# Side-chain chemistry at the surface of a GIY-YIG nuclease

A surface that mixes greasy side chains, polar strand edges and arginines makes conflicting demands on a binder, which must cover the nonpolar parts without stranding polar groups. The site studied here, on a GIY-YIG nuclease family protein from a Rhodospirillales bacterium, poses this problem for an 85-residue helical minibinder. Every structure and binding outcome below comes from computation, not experiment.

Target sequence: MLNIPRSGQKIFEVAIYNSDVQDLASRHRQHPGFDERWSRPQMRNVVARTESEARDLIAQRFPPEKGFVIQKVCQGRF

Starting binder: MKKEKELSKEKKRALFIIMAELINNVQDKFGDDSKAARKFKKIIKEFRKSSKGKEVAYEFIRNYKKIIKSDSDKKLSLLLKILNQ

Computed backbone of the complex, before any changes:
């Protein structure tokens, strides 16, 4: 079965950081579960039809329950 | 046999989207500012601009396999399937 992205799907660039990692980094401590790079926004590409869908998909991968925060979402221009 | 010999605009867009998602895995492993992440972003930019899209996509796959050593990557398999049809 061929899994080609559907018409109407877009690429969103999402900036994500982890507030727990950021707080620990400000105190010169490392988070036990996440790399210190997460103290600053990291960009990820998300394929979705809408910004709302993109936010939902990214939250599944980077849950707010684990400290992840979406800083901004932009529609990409690749 | 409809699209096996032609890289249509729809196929090029589909390949582009898949490659952009695969860059997430490179960024996850090596970091957003890594030499590896910058290399793949450059390759995908070339793919978007170039009339030789199949060649650039194969370059992406070849380099990706060297640093992401997983034969079970479903998106990589889909990339190859589209390119070979």

Each trial makes one or more swaps in the baseline, the best binder so far. The first baseline is the starting design, which cannot be placed on the target with confidence.

## 1. I82V

I82V leaves predicted binding essentially unchanged. The swap trims a methyl group from a side chain in the binder's fourth helix. Neither version has a reliable placement, so contacts offer no explanation, and I82 stays.

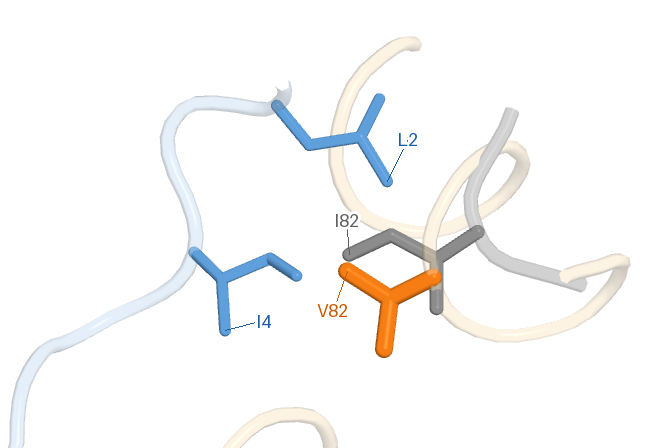
I82V near target L2 and I4, with the old side chain in gray, the new one in orange and target residues in blue. Each close-up shows one of several predicted models, with close polar atoms joined by dashes; the description keeps to bonds found in a majority of the models.

## 2. N24R

N24R is expected to hurt binding. It replaces a small amide in the binder's first helix with a long, positive side chain. That may suit an arginine-rich site poorly, but both poses are too uncertain to show a cause. The baseline keeps N24.

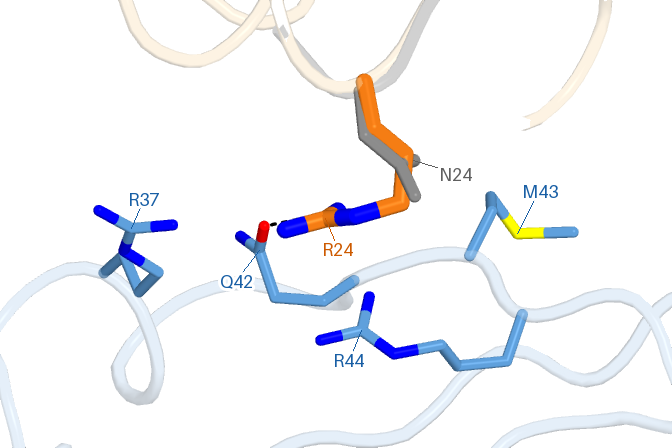
N24R with target R37, Q42, M43 and R44, the old binder laid onto the new pose.

## 3. E21Q+K29E+L78F+I82Q

E21Q+K29E+L78F+I82Q makes no clear difference to predicted affinity. The model now sets binder Q21, in the first helix, against target V47, and binder F78, in the fourth, against target I4. Binder E29 and Q82 find no lasting partner. The individual effects cannot be separated, and none of the swaps is kept.

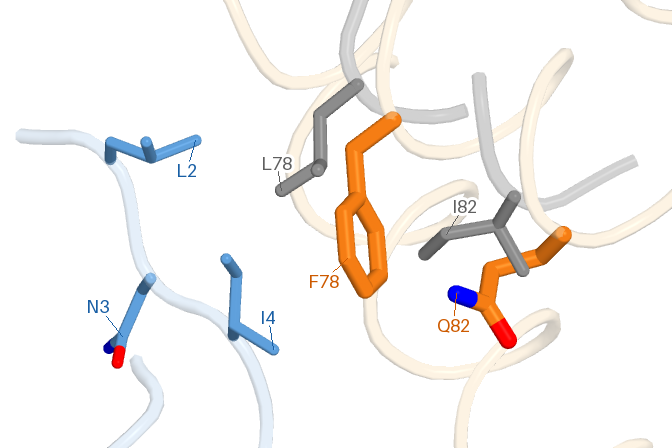
L78F and I82Q beside target L2, N3 and I4.

## 4. F16Y

With F16Y, expected binding stays about level. The tyrosine, in the binder's first helix, rests against target I11 and F78. Either aromatic ring could plausibly suit these nonpolar neighbours, and the added hydroxyl brings no evident benefit. F16 remains.

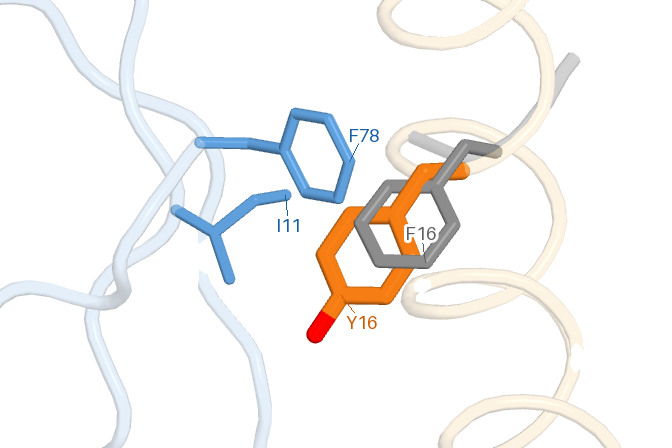
F16Y alongside target I11 and F78.

## 5. Q27K

Q27K yields a predicted gain and becomes the baseline. Where the glutamine version has no dependable pose, binder K27, in the first helix, hydrogen-bonds to the backbone of target M43 and lies along target R44. Its own backbone bonds to target R37. Lysine's reach and its donor group probably help fix the helix against this strand.

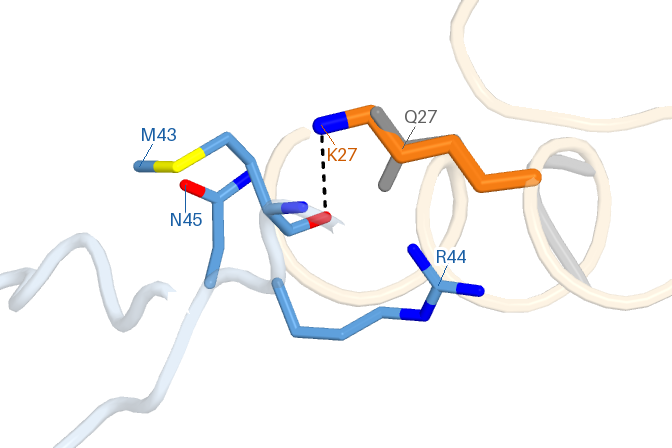
Q27K with target M43, R44 and N45.

## 6. I17E+N24Q+R48N+K74P

I17E+N24Q+R48N+K74P is predicted to diminish binding sharply, and is discarded. In the baseline, binder I17 nestles among target P5, I11 and V47, while binder N24 touches target R44 and hydrogen-bonds to the backbone of target N45. Binder R48 meets target F78, close to the like charge of target R77, and binder K74 only grazes target L2.

The variant cannot be placed reliably. A charge in a greasy patch, a lengthened amide and a proline in the fourth helix are all plausible causes, but none is isolated.

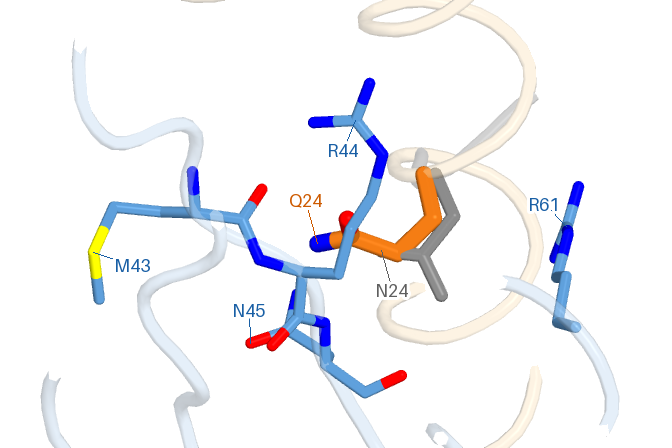
N24Q with target M43, R44, N45 and R61, the variant laid onto the earlier design's pose.

## 7. E21L

E21L is expected to enhance affinity, and is carried forward. In the binder's first helix, glutamate touches only target V47, whereas leucine covers target V46 as well. A hydrocarbon side chain likely suits these valines better than a carboxylate, which is costly to strip of water. The gain comes even though binder I17 loses touch with target V47, and binder I18 with target P5.

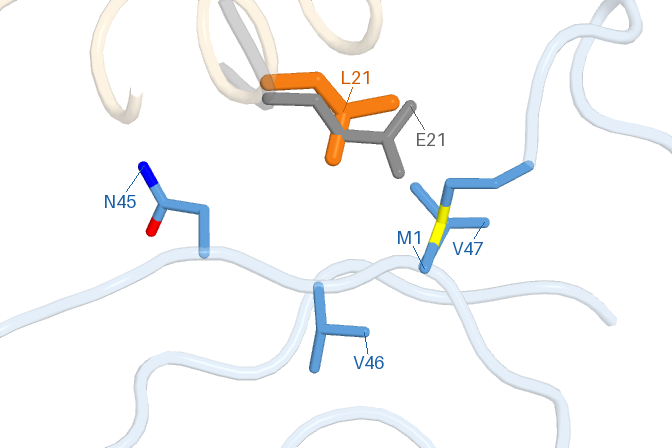
E21L with target M1, N45, V46 and V47.

## 8. D32T

D32T brings a predicted loss. Binder D32, in the loop after the first helix, touches target Q42, hydrogen-bonds to the backbone of target M43 and forms a salt bridge with target R44. Threonine bonds to target Q42 and R44 and touches M43, but gives up the backbone bond and the bridge. Binder D33 also loses its salt bridge to target R40. The new contacts, including binder I17's return to target V47, apparently fail to compensate, so D32 stays.

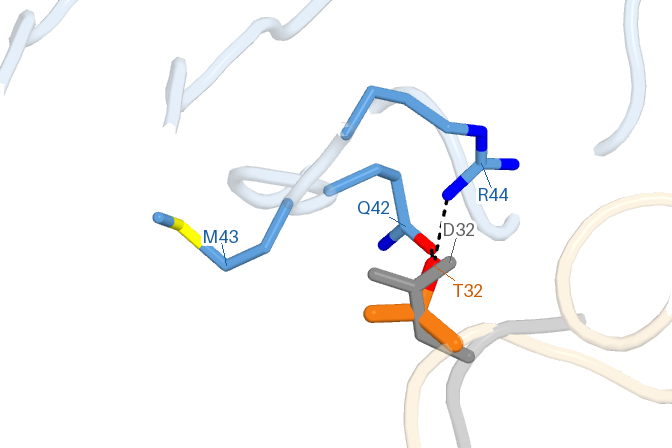
D32T with target Q42, M43 and R44.

## 9. D32R

The D32R variant is predicted to bind far more weakly. Aspartate's contacts with target Q42, M43 and R44 give way to an uncertain placement. A bulky cation where an anion paired with target R44 probably causes repulsion, and the swap is dropped.

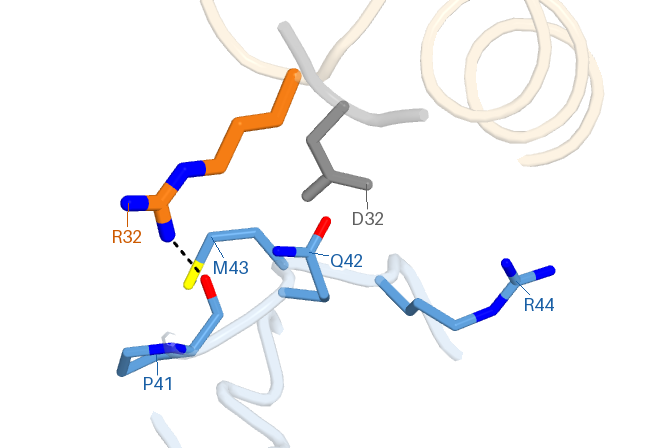
D32R with target P41, Q42, M43 and R44.

## 10. K74E

K74E is predicted to be roughly neutral. Lysine, in the binder's fourth helix, touches target L2; glutamate makes no persistent contact, while binder R13 picks up target F78. Tolerance of a charge reversal suggests that this position is peripheral. The baseline is unchanged.

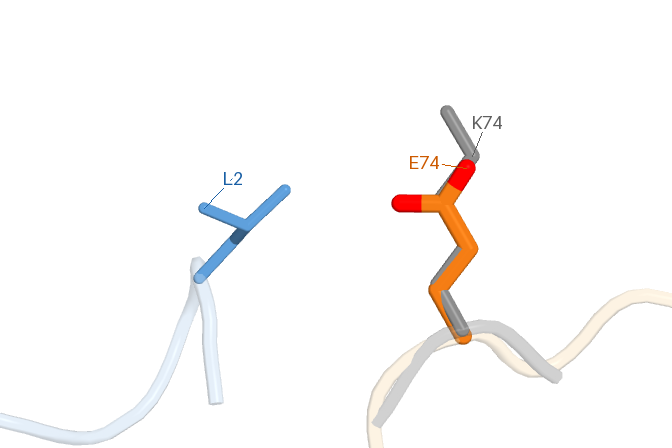
K74E near target L2.

## 11. D32Q

D32Q is predicted to boost binding and enters the baseline. Glutamine surrenders the salt bridge with target R44, but keeps the contact with target Q42 and hydrogen-bonds to the backbone of both target P41 and M43. Binder I17 and I18 regain target V47 and P5, respectively, while binder K27 slips off target R44.

Negative charge is thus dispensable here. The position seems to favor a side chain that reaches the target backbone, which threonine does not, without arginine's positive charge.

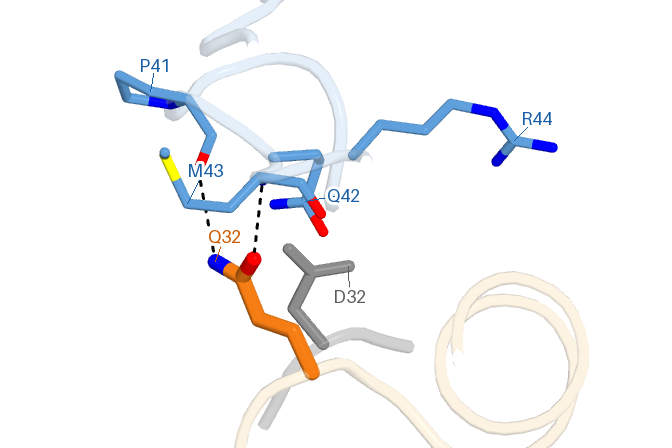
D32Q with target P41, Q42, M43 and R44.

## 12. I17A+A20W+Q32K+I82M

I17A+A20W+Q32K+I82M produces a large predicted loss, and is rejected. Beforehand, binder I17 spans target P5, I11, V47 and F78, and binder A20 sits against target I11 and N45. Binder Q32 bonds to the target backbone, and binder I82 touches target I4. Afterwards, no pose is trustworthy. Alanine may leave a cavity, tryptophan may crowd the strands and lysine may repel target R44, though their shares are unknown.

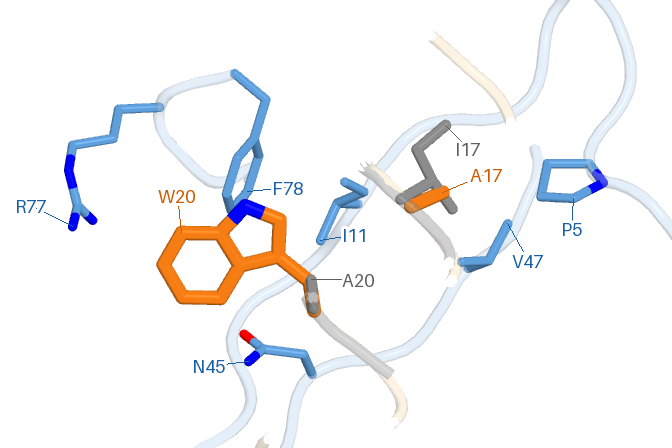
I17A and A20W with target P5, I11, N45, V47, R77 and F78.

## 13. K12A+L21V+N24M+K27E

K12A+L21V+N24M+K27E is expected to reduce affinity greatly, so the baseline stands. Binder K12 has no regular partner, but binder L21 covers target V46 and V47, and binder N24 and K27 bond to the backbone of target N45 and M43, respectively. The variant lacks a credible pose. Methionine and glutamate cannot donate side-chain hydrogen bonds, and valine has less reach, so several supports may fail together.

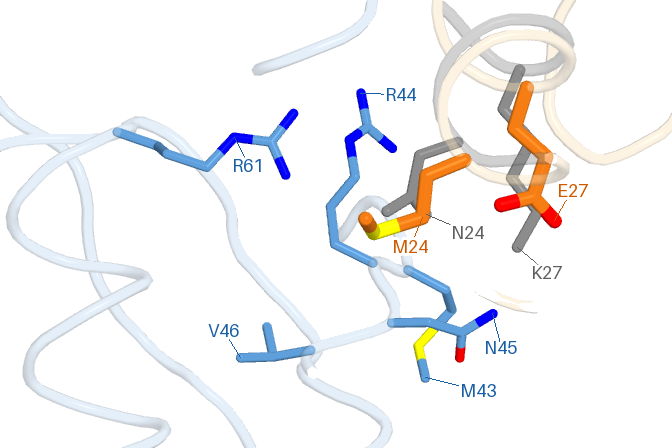
N24M and K27E with target M43, R44, N45, V46 and R61.

## 14. A14I+L21I+K42R+K81F

A14I+L21I+K42R+K81F is predicted to bind more tightly and becomes the baseline. Binder I14 adds target I4 to alanine's contact with target P5. Binder I21 retains target V46 and V47 and extends to target I11 and N45. Binder F81 meets target L2, where lysine had no stable contact, while binder position 42 stays uninvolved.

Elsewhere, binder K12 replaces binder I17 against target F78, binder D28 loses a salt bridge to target R61, and binder L78 leaves target N3. Broader nonpolar coverage probably explains the gain, although no single swap can be credited.

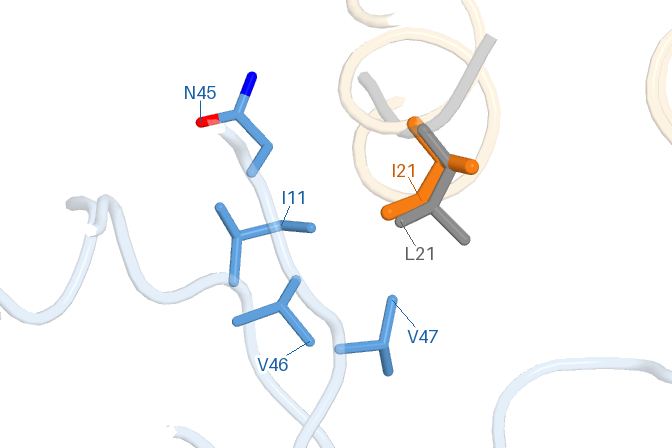
L21I with target I11, N45, V46 and V47.

## 15. A20I+I21V+D28E+I82K

A20I+I21V+D28E+I82K is expected to hurt binding severely, and is set aside. Binder I20 keeps alanine's contacts with target I11 and N45, but binder V21 merely brushes target V47. Binder E28 forms a salt bridge with target R61 in place of aspartate's with target R44, and binder K82 loses a faint contact with target I4. Binder K12, I14 and R48 also lose contact with target F78, I4 and R77, respectively. Thinner nonpolar coverage, particularly at binder position 21, is a plausible but unproven cause.

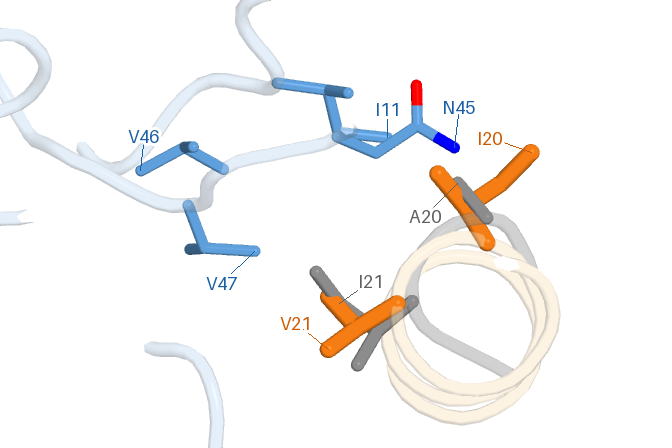
A20I and I21V with target I11, N45, V46 and V47.

## 16. G53A

G53A has no appreciable effect on predicted affinity. Neither residue engages the target from this spot in the binder's third helix. Binder R48 approaches the like charge of target R77, and binder K12 leaves target F78, with no evident net consequence. G53 is retained.

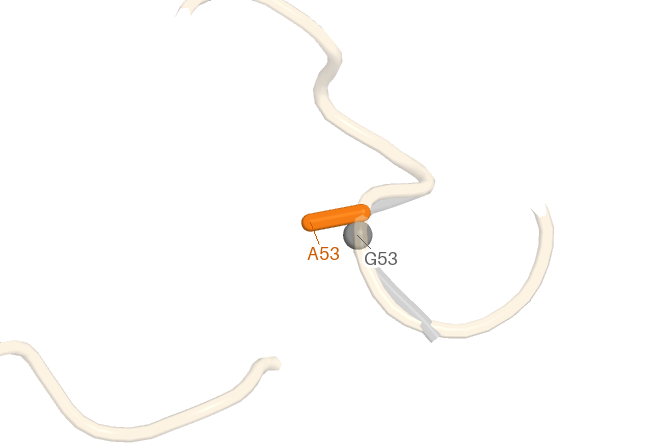
G53A, with no target residue close enough to be drawn.

## What the target asks of a binder

The best design comes from trial 14 and carries A14I+E21I+Q27K+D32Q+K42R+K81F relative to the start. Its interface is modelled with confidence, and it is predicted to bind far more tightly than the starting design.

Final binder: MKKEKELSKEKKRILFIIMAILINNVKDKFGQDSKAARKFKRIIKEFRKSSKGKEVAYEFIRNYKKIIKSDSDKKLSLLLFILNQ

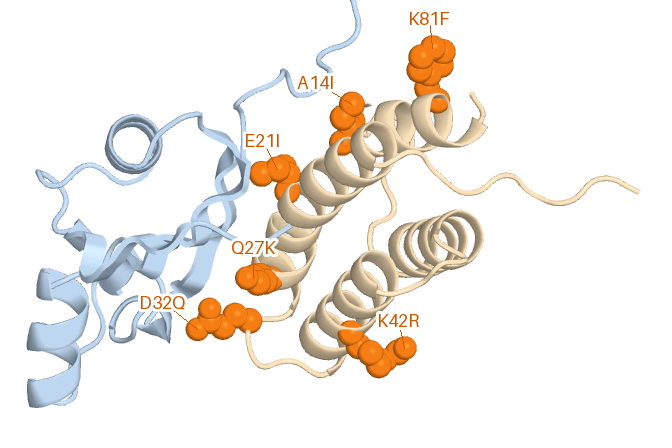
The whole final complex, with the target in pale blue, the binder in pale orange and side chains that differ from the start as orange spheres.

The predictions favor a first helix with a nonpolar stretch followed by a polar one. Binder I14, I17, I18 and I21 together cover target I4, P5, I11, V46 and V47, with leucine or isoleucine preferred at position 21 and alanine sufficient at 20. Around this core, binder F16 and R48 meet target F78, binder L78 and F81 meet target L2, and binder R13 bonds to the backbone of target R6 and Q9.

Along target P41 to N45, the models favor side chains that hydrogen-bond to the backbone: asparagine at binder position 24, lysine at 27 and glutamine at 32, with binder D28 pairing with target R44. They disfavor arginine at binder positions 24 and 32, and threonine at 32. Shrinking or charging binder position 17, enlarging 20, putting valine at 21 and making 27 acidic also look unfavorable, although that evidence comes only from combined swaps.